The target was an amidinotransferase from Bacillota.

Target sequence: MEITEELKMYVKDGTSTLKRVLTCPPTFLKKAAPINEISKLHPEPLNSELLASEYQRVLDAYEEAGVKVEKLTPDASMTNSIFARDFGGCVKEGYILGRFKKELRFPERKAYEDKMKELGIPKIAEVEDGYFEGGDFAFLRENVIAVGMLDRTDEKGFETIKKALEPLGYEVHPVPADPRYLHLDMCFNLVDENLAVAYLDGLPDDFKALLKRLEIEVIEVPENAIFHHGCNLESLGDHRVLSLKQNAEVNQKLREHGMDVIELDVVETLKAGGGPHCMTFPLARG

Starting minibinder sequence: SKPTIAEYVEQLPSTQREIAAVARAPPSSSSPDSSPEEQKRMLLHKLDRKMRGIANIFREKVAAMEASGDGSPRDSPSNKENAGEAERLIATL

Co-folded model of the target and the binder:
């Protein structure tokens, strides 16, 4: 069989050149009930005009970086669908459909599944028992996957990921941590090949040993950086990373380590609990 | 503590020599997790990132000097030295 362009549109790793993402506008986000620690701190209704302008800033940053943006059109049942990261995990073979823990997000699963079918990206597995949210899905290297087990992914979800990927040659490692942090991507992200940002003291010793085995250098941040999205960063590849304008200390450390830091002016959206890494699902990276 | 601009300037030629030496060397060993060719590629990537980090620091120093120039004495020796060294380093990267 001839190898086609479609294989290159899937996700090789976490830090190669990002070429295509799936997003969803925040059309109904102002009505979202709080389902995470950060959103519980912001009971006031969100500002729809500011949410929309922030989403447009994220799109503009992706397009300027040369990333093709695909969009899911939400309906009123989907208040949190702007956090497109969470419906699954994508690898070079296709994607794994997750299963949300919070009832508020249940309608998103079918909508994202239908969109992936429309895009022609094959589903290679799905979580049918237990939970898996994509904020817990992290590449450490091509073919080495960490799966967070914090608030939104349980043992059954993890076992589905492991069963799907290990026969394809992946290492799949569980990463239990404090449920207050929600997802692994709130406390750890790879930002360049062999470079990560993390709150290490909150991560298990065997995960830290794994990072050392893989020679991954870590820019360490304090625990409170988690709640300001200091680790919720999106690698664009080619030494580029999306971060938040207000996180000046992390941004400085990233630049000192050779990163080109693209600073997003996003505040209102963060009150719903997700940051830059949470707002897109990768469709092609390689 | 943060290195001075002079300390970064000293690192540049040694880092460039290290990159050249690694690029010329044949792959010589393997780890359990990667081939010798991958280890060499990864090392060169890491050194390139170090050079970019040095360049970023100098660009920030130049930008800070330009932002403060309207409110600062123009003849400060450290501002002139930082600008000159930053410009030379940027030109070599």
């Amino acid at each position: 069989m001839e190898i086609t362009e479609e294989l290159k549109m899937y996700v090789k790793d976490g830090t190669s050149t990002l070429k295509r993402v799936l997003t969803c506008p925040p059309t109904f986000l102002k009505k979202a009930a709080p389902i995470n620690e950060i959103s519980k701190l912001h009971p006031e209704p969100l500002n729809s005009e500011l949410l929309a302008s922030e989403y447009q800033r994220v799109l503009d940053a992706y397009e300027e970086a040369g990333v093709k943006v695909e969009k899911l059109t939400p309906d009123a049942s989907m208040t949190n669908s702007i956090f497109a990261r969470d419906f699954g995990g994508c690898v070079k073979e296709g994607y794994i459909l997750g299963r949300f823990k919070k009832e508020l997000r249940f309608p998103e699963r079918k909508a994202y599944e239908d969109k992936m079918k429309e895009l022609g990206i094959p589903k290679i597995a799905e979580v049918e028992d237990g939970y898996f949210e994509g904020g817990d899905f992290a590449f450490l290297r091509e073919n080495v996957i960490a799966v967070g087990m914090l608030d939104r992914t349980d043992e059954k979800g993890f076992e589905t990921i492991k069963k799907a990927l290990e026969p394809l040659g992946y290492e799949v490692h569980p990463v239990p941590a404090d449920p207050r942090y929600l997802h692994l991507d709130m406390c750890f992200n790879l930002v360049d090949e062999n470079l990560a940002v993390a709150y290490l003291d909150g991560l298990p010793d065997d995960f830290k040993a794994l990072l050392k085995r893989l020679e991954i250098e870590v820019i360490e941040v304090p625990e409170n950086a988690i709640f300001h999205h200091g680790c919720n960063l999106e690698s664009l590849g080619d030494h580029r990373v999306l971060s938040l304008k207000q996180n000046a200390e992390v941004n400085q450390k990233l630049r000192e380590h050779g990163m080109d830091v693209i600073e997003l002016d996003v505040v209102e959206t963060l009150k719903a609990g997700g940051g830059p890494h949470c707002m897109t699902f990768p469709l092609a990276r390689g | 503590s943060k290195p001075t601009i002079a300390e970064y300037v000293e690192q540049l030629p040694s880092t460039q020599r290290e990159i050249a030496a690694v690029a010329r060397a044949p792959p010589s060993s393997s780890s359990p997790d990667s081939s010798p060719e991958e280890q060499k590629r990864m090392l060169l990537h890491k050194l390139d990132r170090k050079m970019r980090g040095i360049a970023n620091i100098f660009r920030e120093k130049v930008a800070a000097m330009e932002a403060s120039g309207d409110g600062s004495p123009r003849d400060s020796p450290s501002n002139k030295e930082n600008a000159g060294e930053a410009e030379r380093l940027i030109a070599t990267l």

All structures and effects described here were predicted by computation, and none was measured in an experiment.

The first candidate carried R49F in binder helix 2. Arg49 had formed a salt bridge with target Asp192, hydrogen-bonded to the Glu193 backbone and rested against Leu195, His257 and Gly258. The replacement was predicted to be highly damaging. No reliable binding arrangement emerged, probably because a phenyl ring cannot supply arginine's polar interactions.

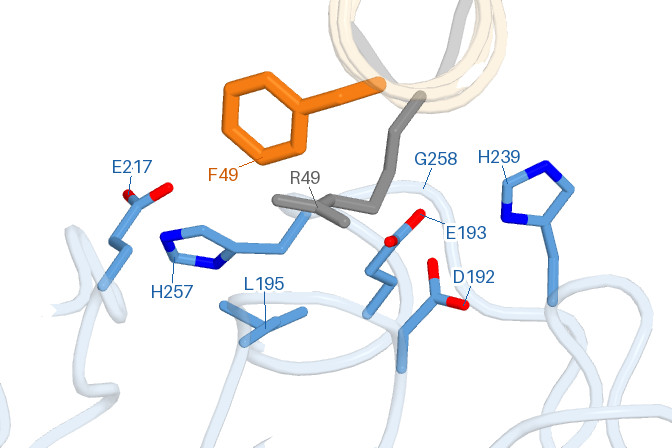
R49F laid onto the earlier pose near target Asp192, Glu193 and Leu195, with the old side chain gray, the new one orange and target residues blue. Here and below, any dashes link polar atoms that lie close in one sampled model; only those that persist from model to model count as bonds in the text.

A25S, in a binder loop, and V62I, in helix 2, altered residues with no persistent target contact. The pair was predicted to be tolerated but was not kept. Neither new side chain engaged the target, which plausibly explained the unchanged result.

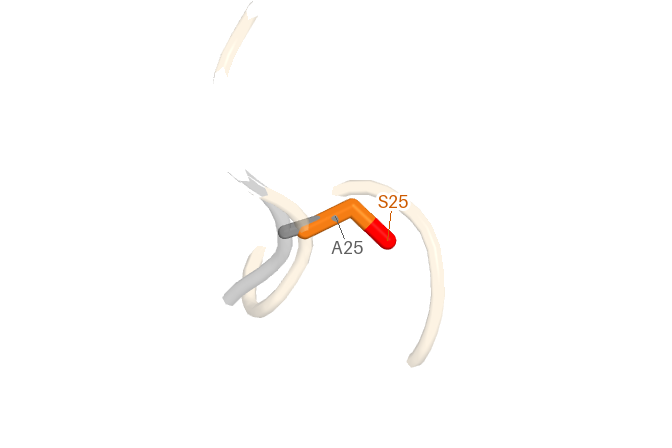
A25S, with no target residue close enough to draw.

P13K replaced a helix 1 proline that lay outside the interface. This candidate was predicted to bind more tightly and became the running best. Lys13 made no steady contact either, and binder Lys2 lost its salt bridge to target Glu256, so the contacts did not explain the gain. Removing proline may have stabilized the helix.

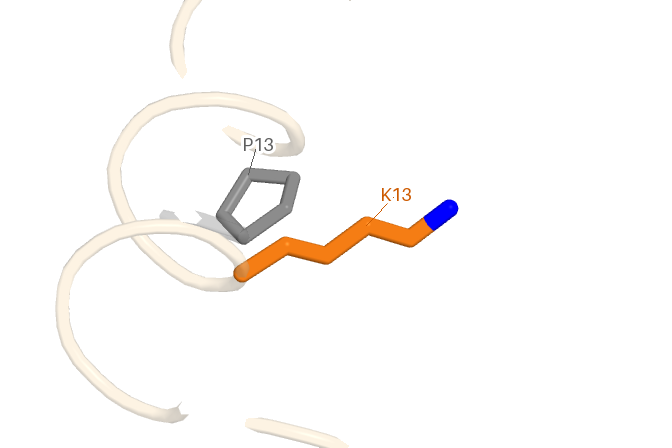
P13K, with no target residue within drawing distance.

D33W changed a binder loop residue that had paired with target Arg213, made a backbone hydrogen bond to Arg141 and sat near the like-charged Glu171. Predicted binding was about the same, and Asp33 stayed. Tryptophan only grazed Arg141, so relief from repulsion may have offset the lost bonds.

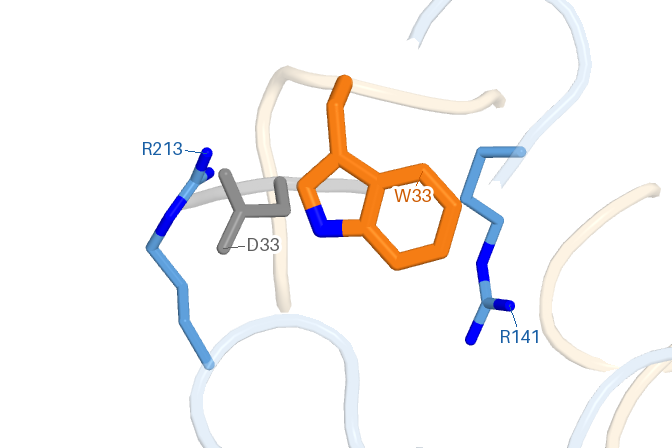
D33W beside target Arg141 and Arg213.

Q39N and K46F replaced helix 2 residues that had lightly touched target Glu215 and Glu217, respectively. The candidate was predicted to bind much more weakly than the running best. It could not be placed on the target with confidence. Such faint original contacts did not account for this, and neither replacement could be singled out.

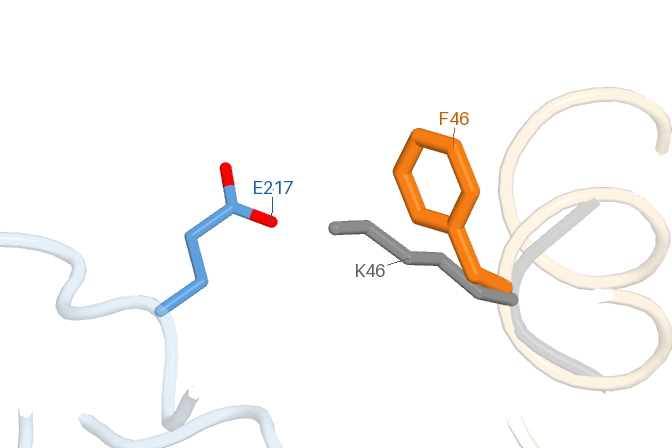
K46F laid onto the earlier pose beside target Glu217.

S34F altered a binder loop serine that had just reached target Arg141. The replacement was predicted to be advantageous and was carried forward. Phe34 lay against target Arg141, Leu214 and Glu215, while binder Glu38 exchanged its proximity to the acidic target Glu193 for a salt bridge with Arg141. The ring probably helped by covering the leucine and the nonpolar portions of its charged neighbors.

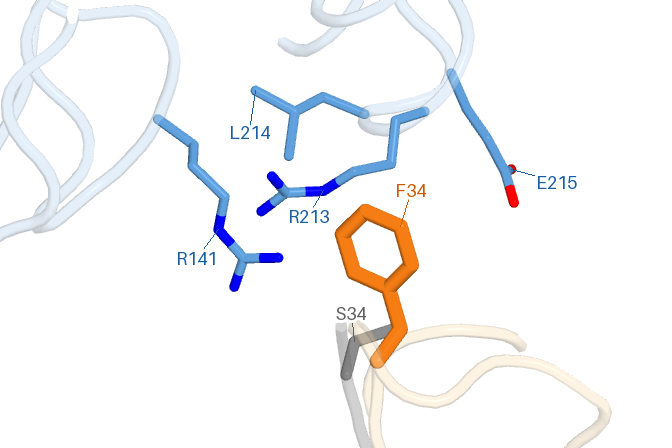
S34F with target Arg141, Arg213, Leu214 and Glu215.

R52Q shortened a helix 2 side chain that had leaned on target His239 and Gly258. Far weaker binding was predicted. Gln52 retained contact with Gly258 but not His239, suggesting that arginine's reach, and perhaps its charge, mattered here.

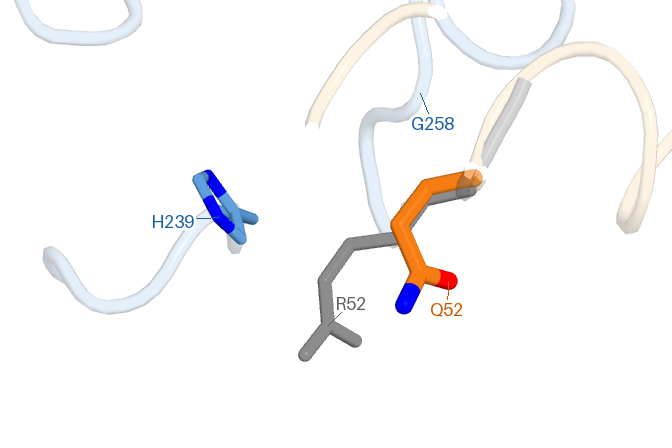
R52Q beside target His239 and Gly258.

E60Y replaced the helix 2 glutamate that had hydrogen-bonded to target Gln252. It was predicted to be strongly damaging. Tyr60 found no stable partner, possibly because its bulky ring could not position a hydrogen-bonding group where the carboxylate had been.

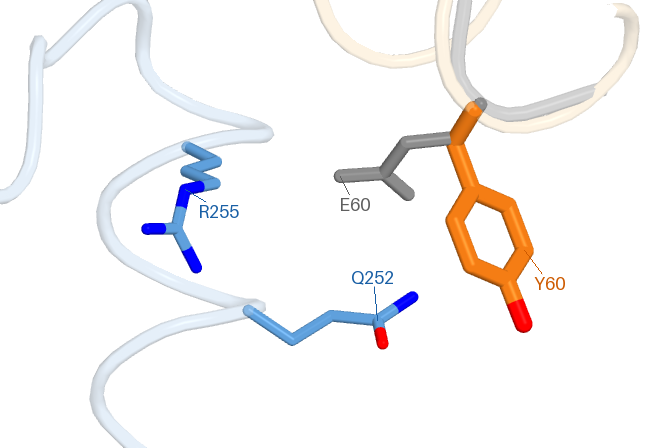
E60Y with target Gln252 and Arg255.

R49H exchanged the binder arginine that linked target Asp192, Glu193, Leu195, His257 and Gly258. This candidate was predicted to bind far more weakly. The binder shifted, bringing His49 against target Glu142 and Asn143, and binder Phe34 and Glu38 lost their hold on target Arg141. Histidine, shorter and mostly neutral, seemed unable to anchor the original arrangement.

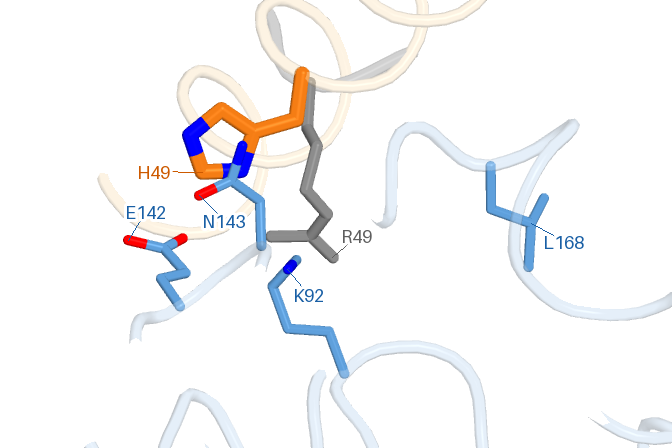
R49H near target Glu142 and Asn143, with the earlier binder laid onto the candidate's pose.

Q39R and H45S were combined in helix 2. Gln39 had brushed target Glu215, while His45 had hydrogen-bonded to target Asp192 and rested on Glu193. Together they were predicted to be tolerated, leaving the running best unchanged. Arg39 formed a salt bridge with Glu215, but Ser45 scarcely reached Glu193. Binder Asp48 also lost its hydrogen bond to target His239, and binder Arg49 its salt bridge to Asp192. The new charge pair may have balanced these losses.

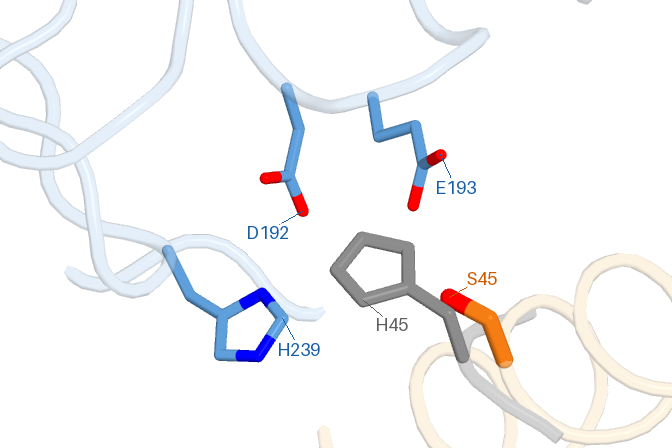
H45S with target Asp192, Glu193 and His239.

H45V removed the same histidine from target Asp192 and Glu193, while I57M changed a helix 2 residue lying against target Glu256. Tighter binding was predicted, and both replacements entered the running best. Val45 made only marginal contact with Glu193, whereas Met57 spanned target Arg255 and Glu256. Flexible methionine may have fitted their aliphatic stems better, although neither replacement was tested alone.

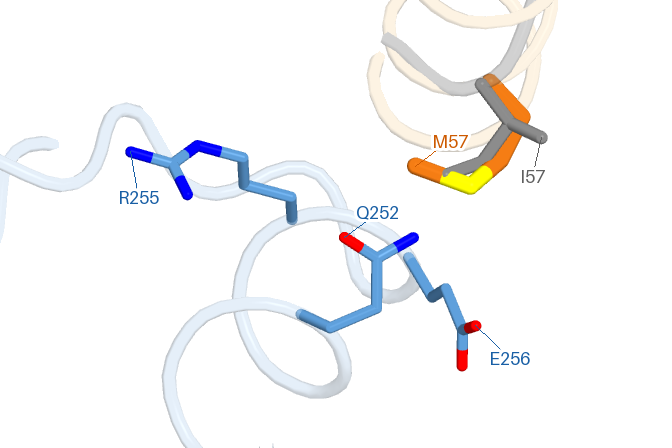
I57M with target Gln252, Arg255 and Glu256.

D33V and K46R altered the binder loop aspartate paired with target Arg213 and the helix 2 lysine that skimmed target Glu217. The combination was predicted to be severely damaging. No dependable pose was obtained. Because position 33 had accepted tryptophan, and Lys46 had also been replaced in an earlier damaging pair, suspicion fell on K46R, but its effect was not isolated.

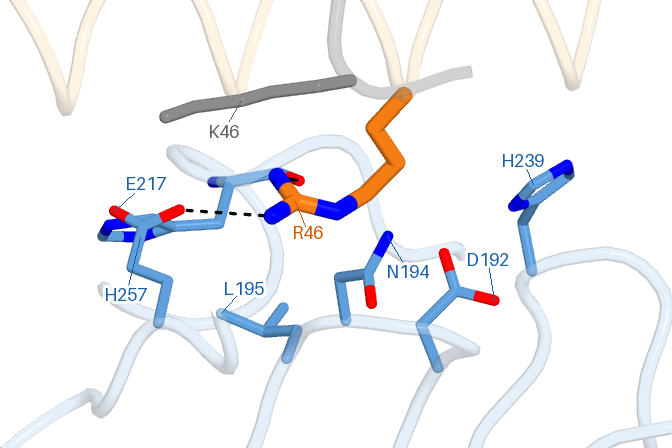
K46R with target Asp192, Asn194, Leu195 and Glu217.

R49N replaced the binder arginine that still bonded to target Asp192 and the Glu193 backbone and lay along Leu195 and His257. Binding was predicted to weaken sharply. Asn49 made only glancing contacts, and binder Glu38 lost its salt bridge to target Arg141. Taken with phenylalanine and histidine, this suggested that the site needed arginine's combination of length, charge and hydrogen bonding.

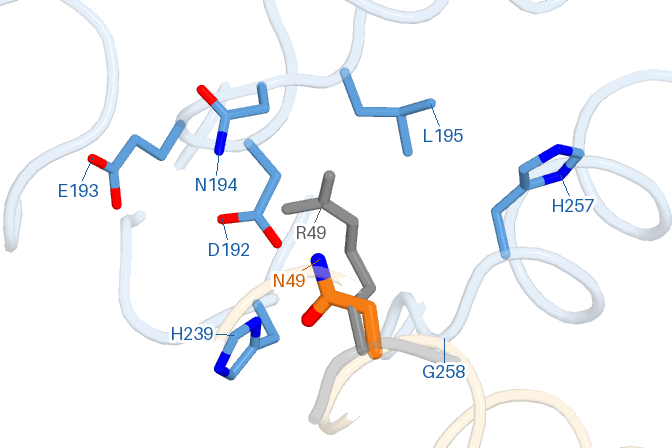
R49N with target Asp192, Glu193, His239 and His257.

V45Y enlarged a helix 2 residue that had hardly met target Glu193. The replacement was predicted to be neutral, and valine was retained. Tyr45 hydrogen-bonded to target Asp192 and pressed against Glu193 and His239, and binder Asp48 regained its bond to His239. The cost of stripping water from these polar groups may have canceled the benefit.

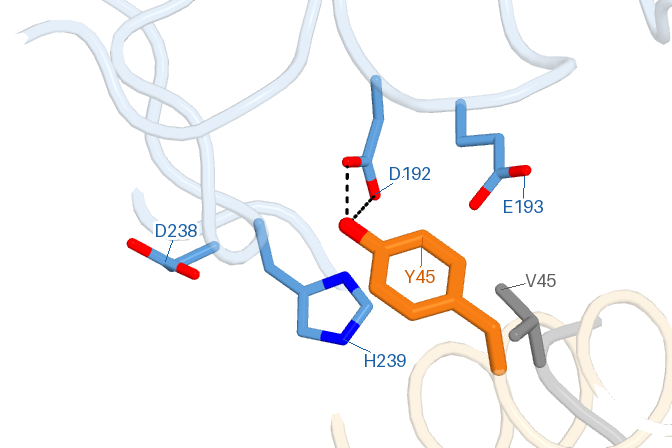
V45Y with target Asp192, Glu193, Asp238 and His239.

F34W and E60N changed the binder loop phenylalanine covering target Arg141, Leu214 and Glu215 and the helix 2 glutamate bonded to target Gln252. The candidate was predicted to bind much more weakly. It adopted a different pose, with Trp34 against target Lys212 and Asn60 just touching target Asp260. An oversized ring, a shortened and uncharged residue 60, or both could have been responsible.

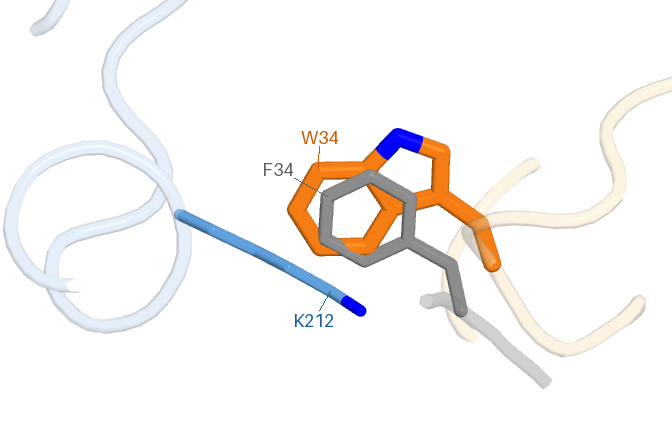
F34W beside target Lys212, with the earlier binder laid onto the candidate's pose.

V22A, in helix 1, and A25S, in the following loop, involved binder residues without lasting target contacts. They were predicted to be tolerated and were not carried forward. Both stayed off the interface, and gains elsewhere, including a salt bridge from binder Arg52 to target Asp192, brought no evident benefit.

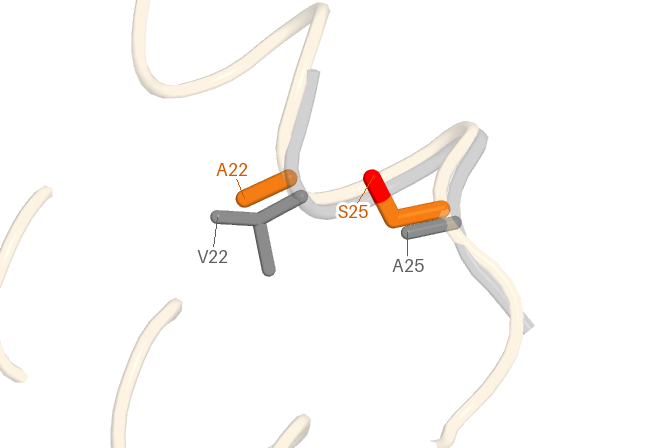
V22A and A25S, with no target residue near enough to show.

S78D replaced a helix 3 serine that had no regular contact with the target. Predicted binding was essentially unchanged, and serine was kept. Asp78 likewise found no partner, so its charge was probably too remote to matter.

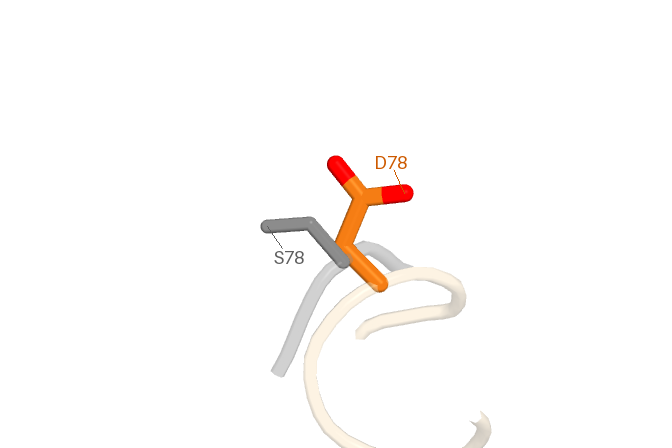
S78D, with no target residue in drawing range.

The best design overall combined P13K, S34F, H45V and I57M. Its interface was modeled with confidence, and it was predicted to bind far more tightly than the starting minibinder.

Final sequence: SKPTIAEYVEQLKSTQREIAAVARAPPSSSSPDFSPEEQKRMLLVKLDRKMRGIANMFREKVAAMEASGDGSPRDSPSNKENAGEAERLIATL

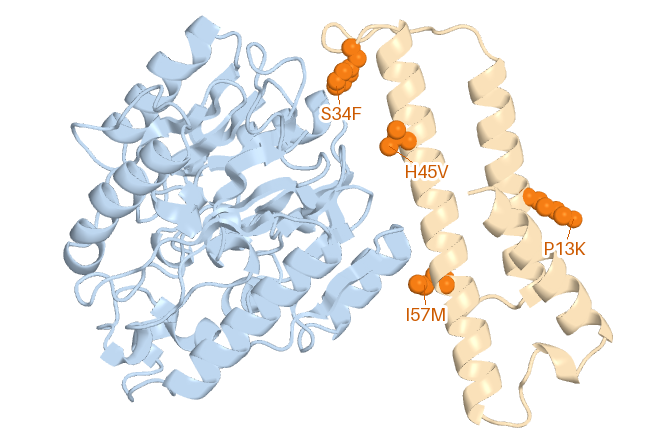
The whole final complex, with the target pale blue, the binder pale orange and side chains differing from the start as orange spheres.

The predictions favored an interface carried by long, charged side chains on binder helix 2: Arg49 at target Asp192, Glu193, Leu195 and His257, Arg52 across target His239 and Gly258, and Glu60 bonded to target Gln252. Binder Glu38, Arg41 and Asn56 added polar contacts but were never varied. Phenylalanine was preferred to serine at binder position 34, beside target Leu214, and methionine at 57, over target Arg255 and Glu256, was favored together with valine at 45. Away from the interface, lysine was preferred to proline at 13. Binder positions 33 and 45 appeared permissive, and extra contacts alone did not ensure a gain. The predictions argued against shorter or aromatic residues at 49, glutamine at 52 and tyrosine at 60. On evidence from paired replacements only, they also suggested caution in replacing Lys46 or enlarging Phe34.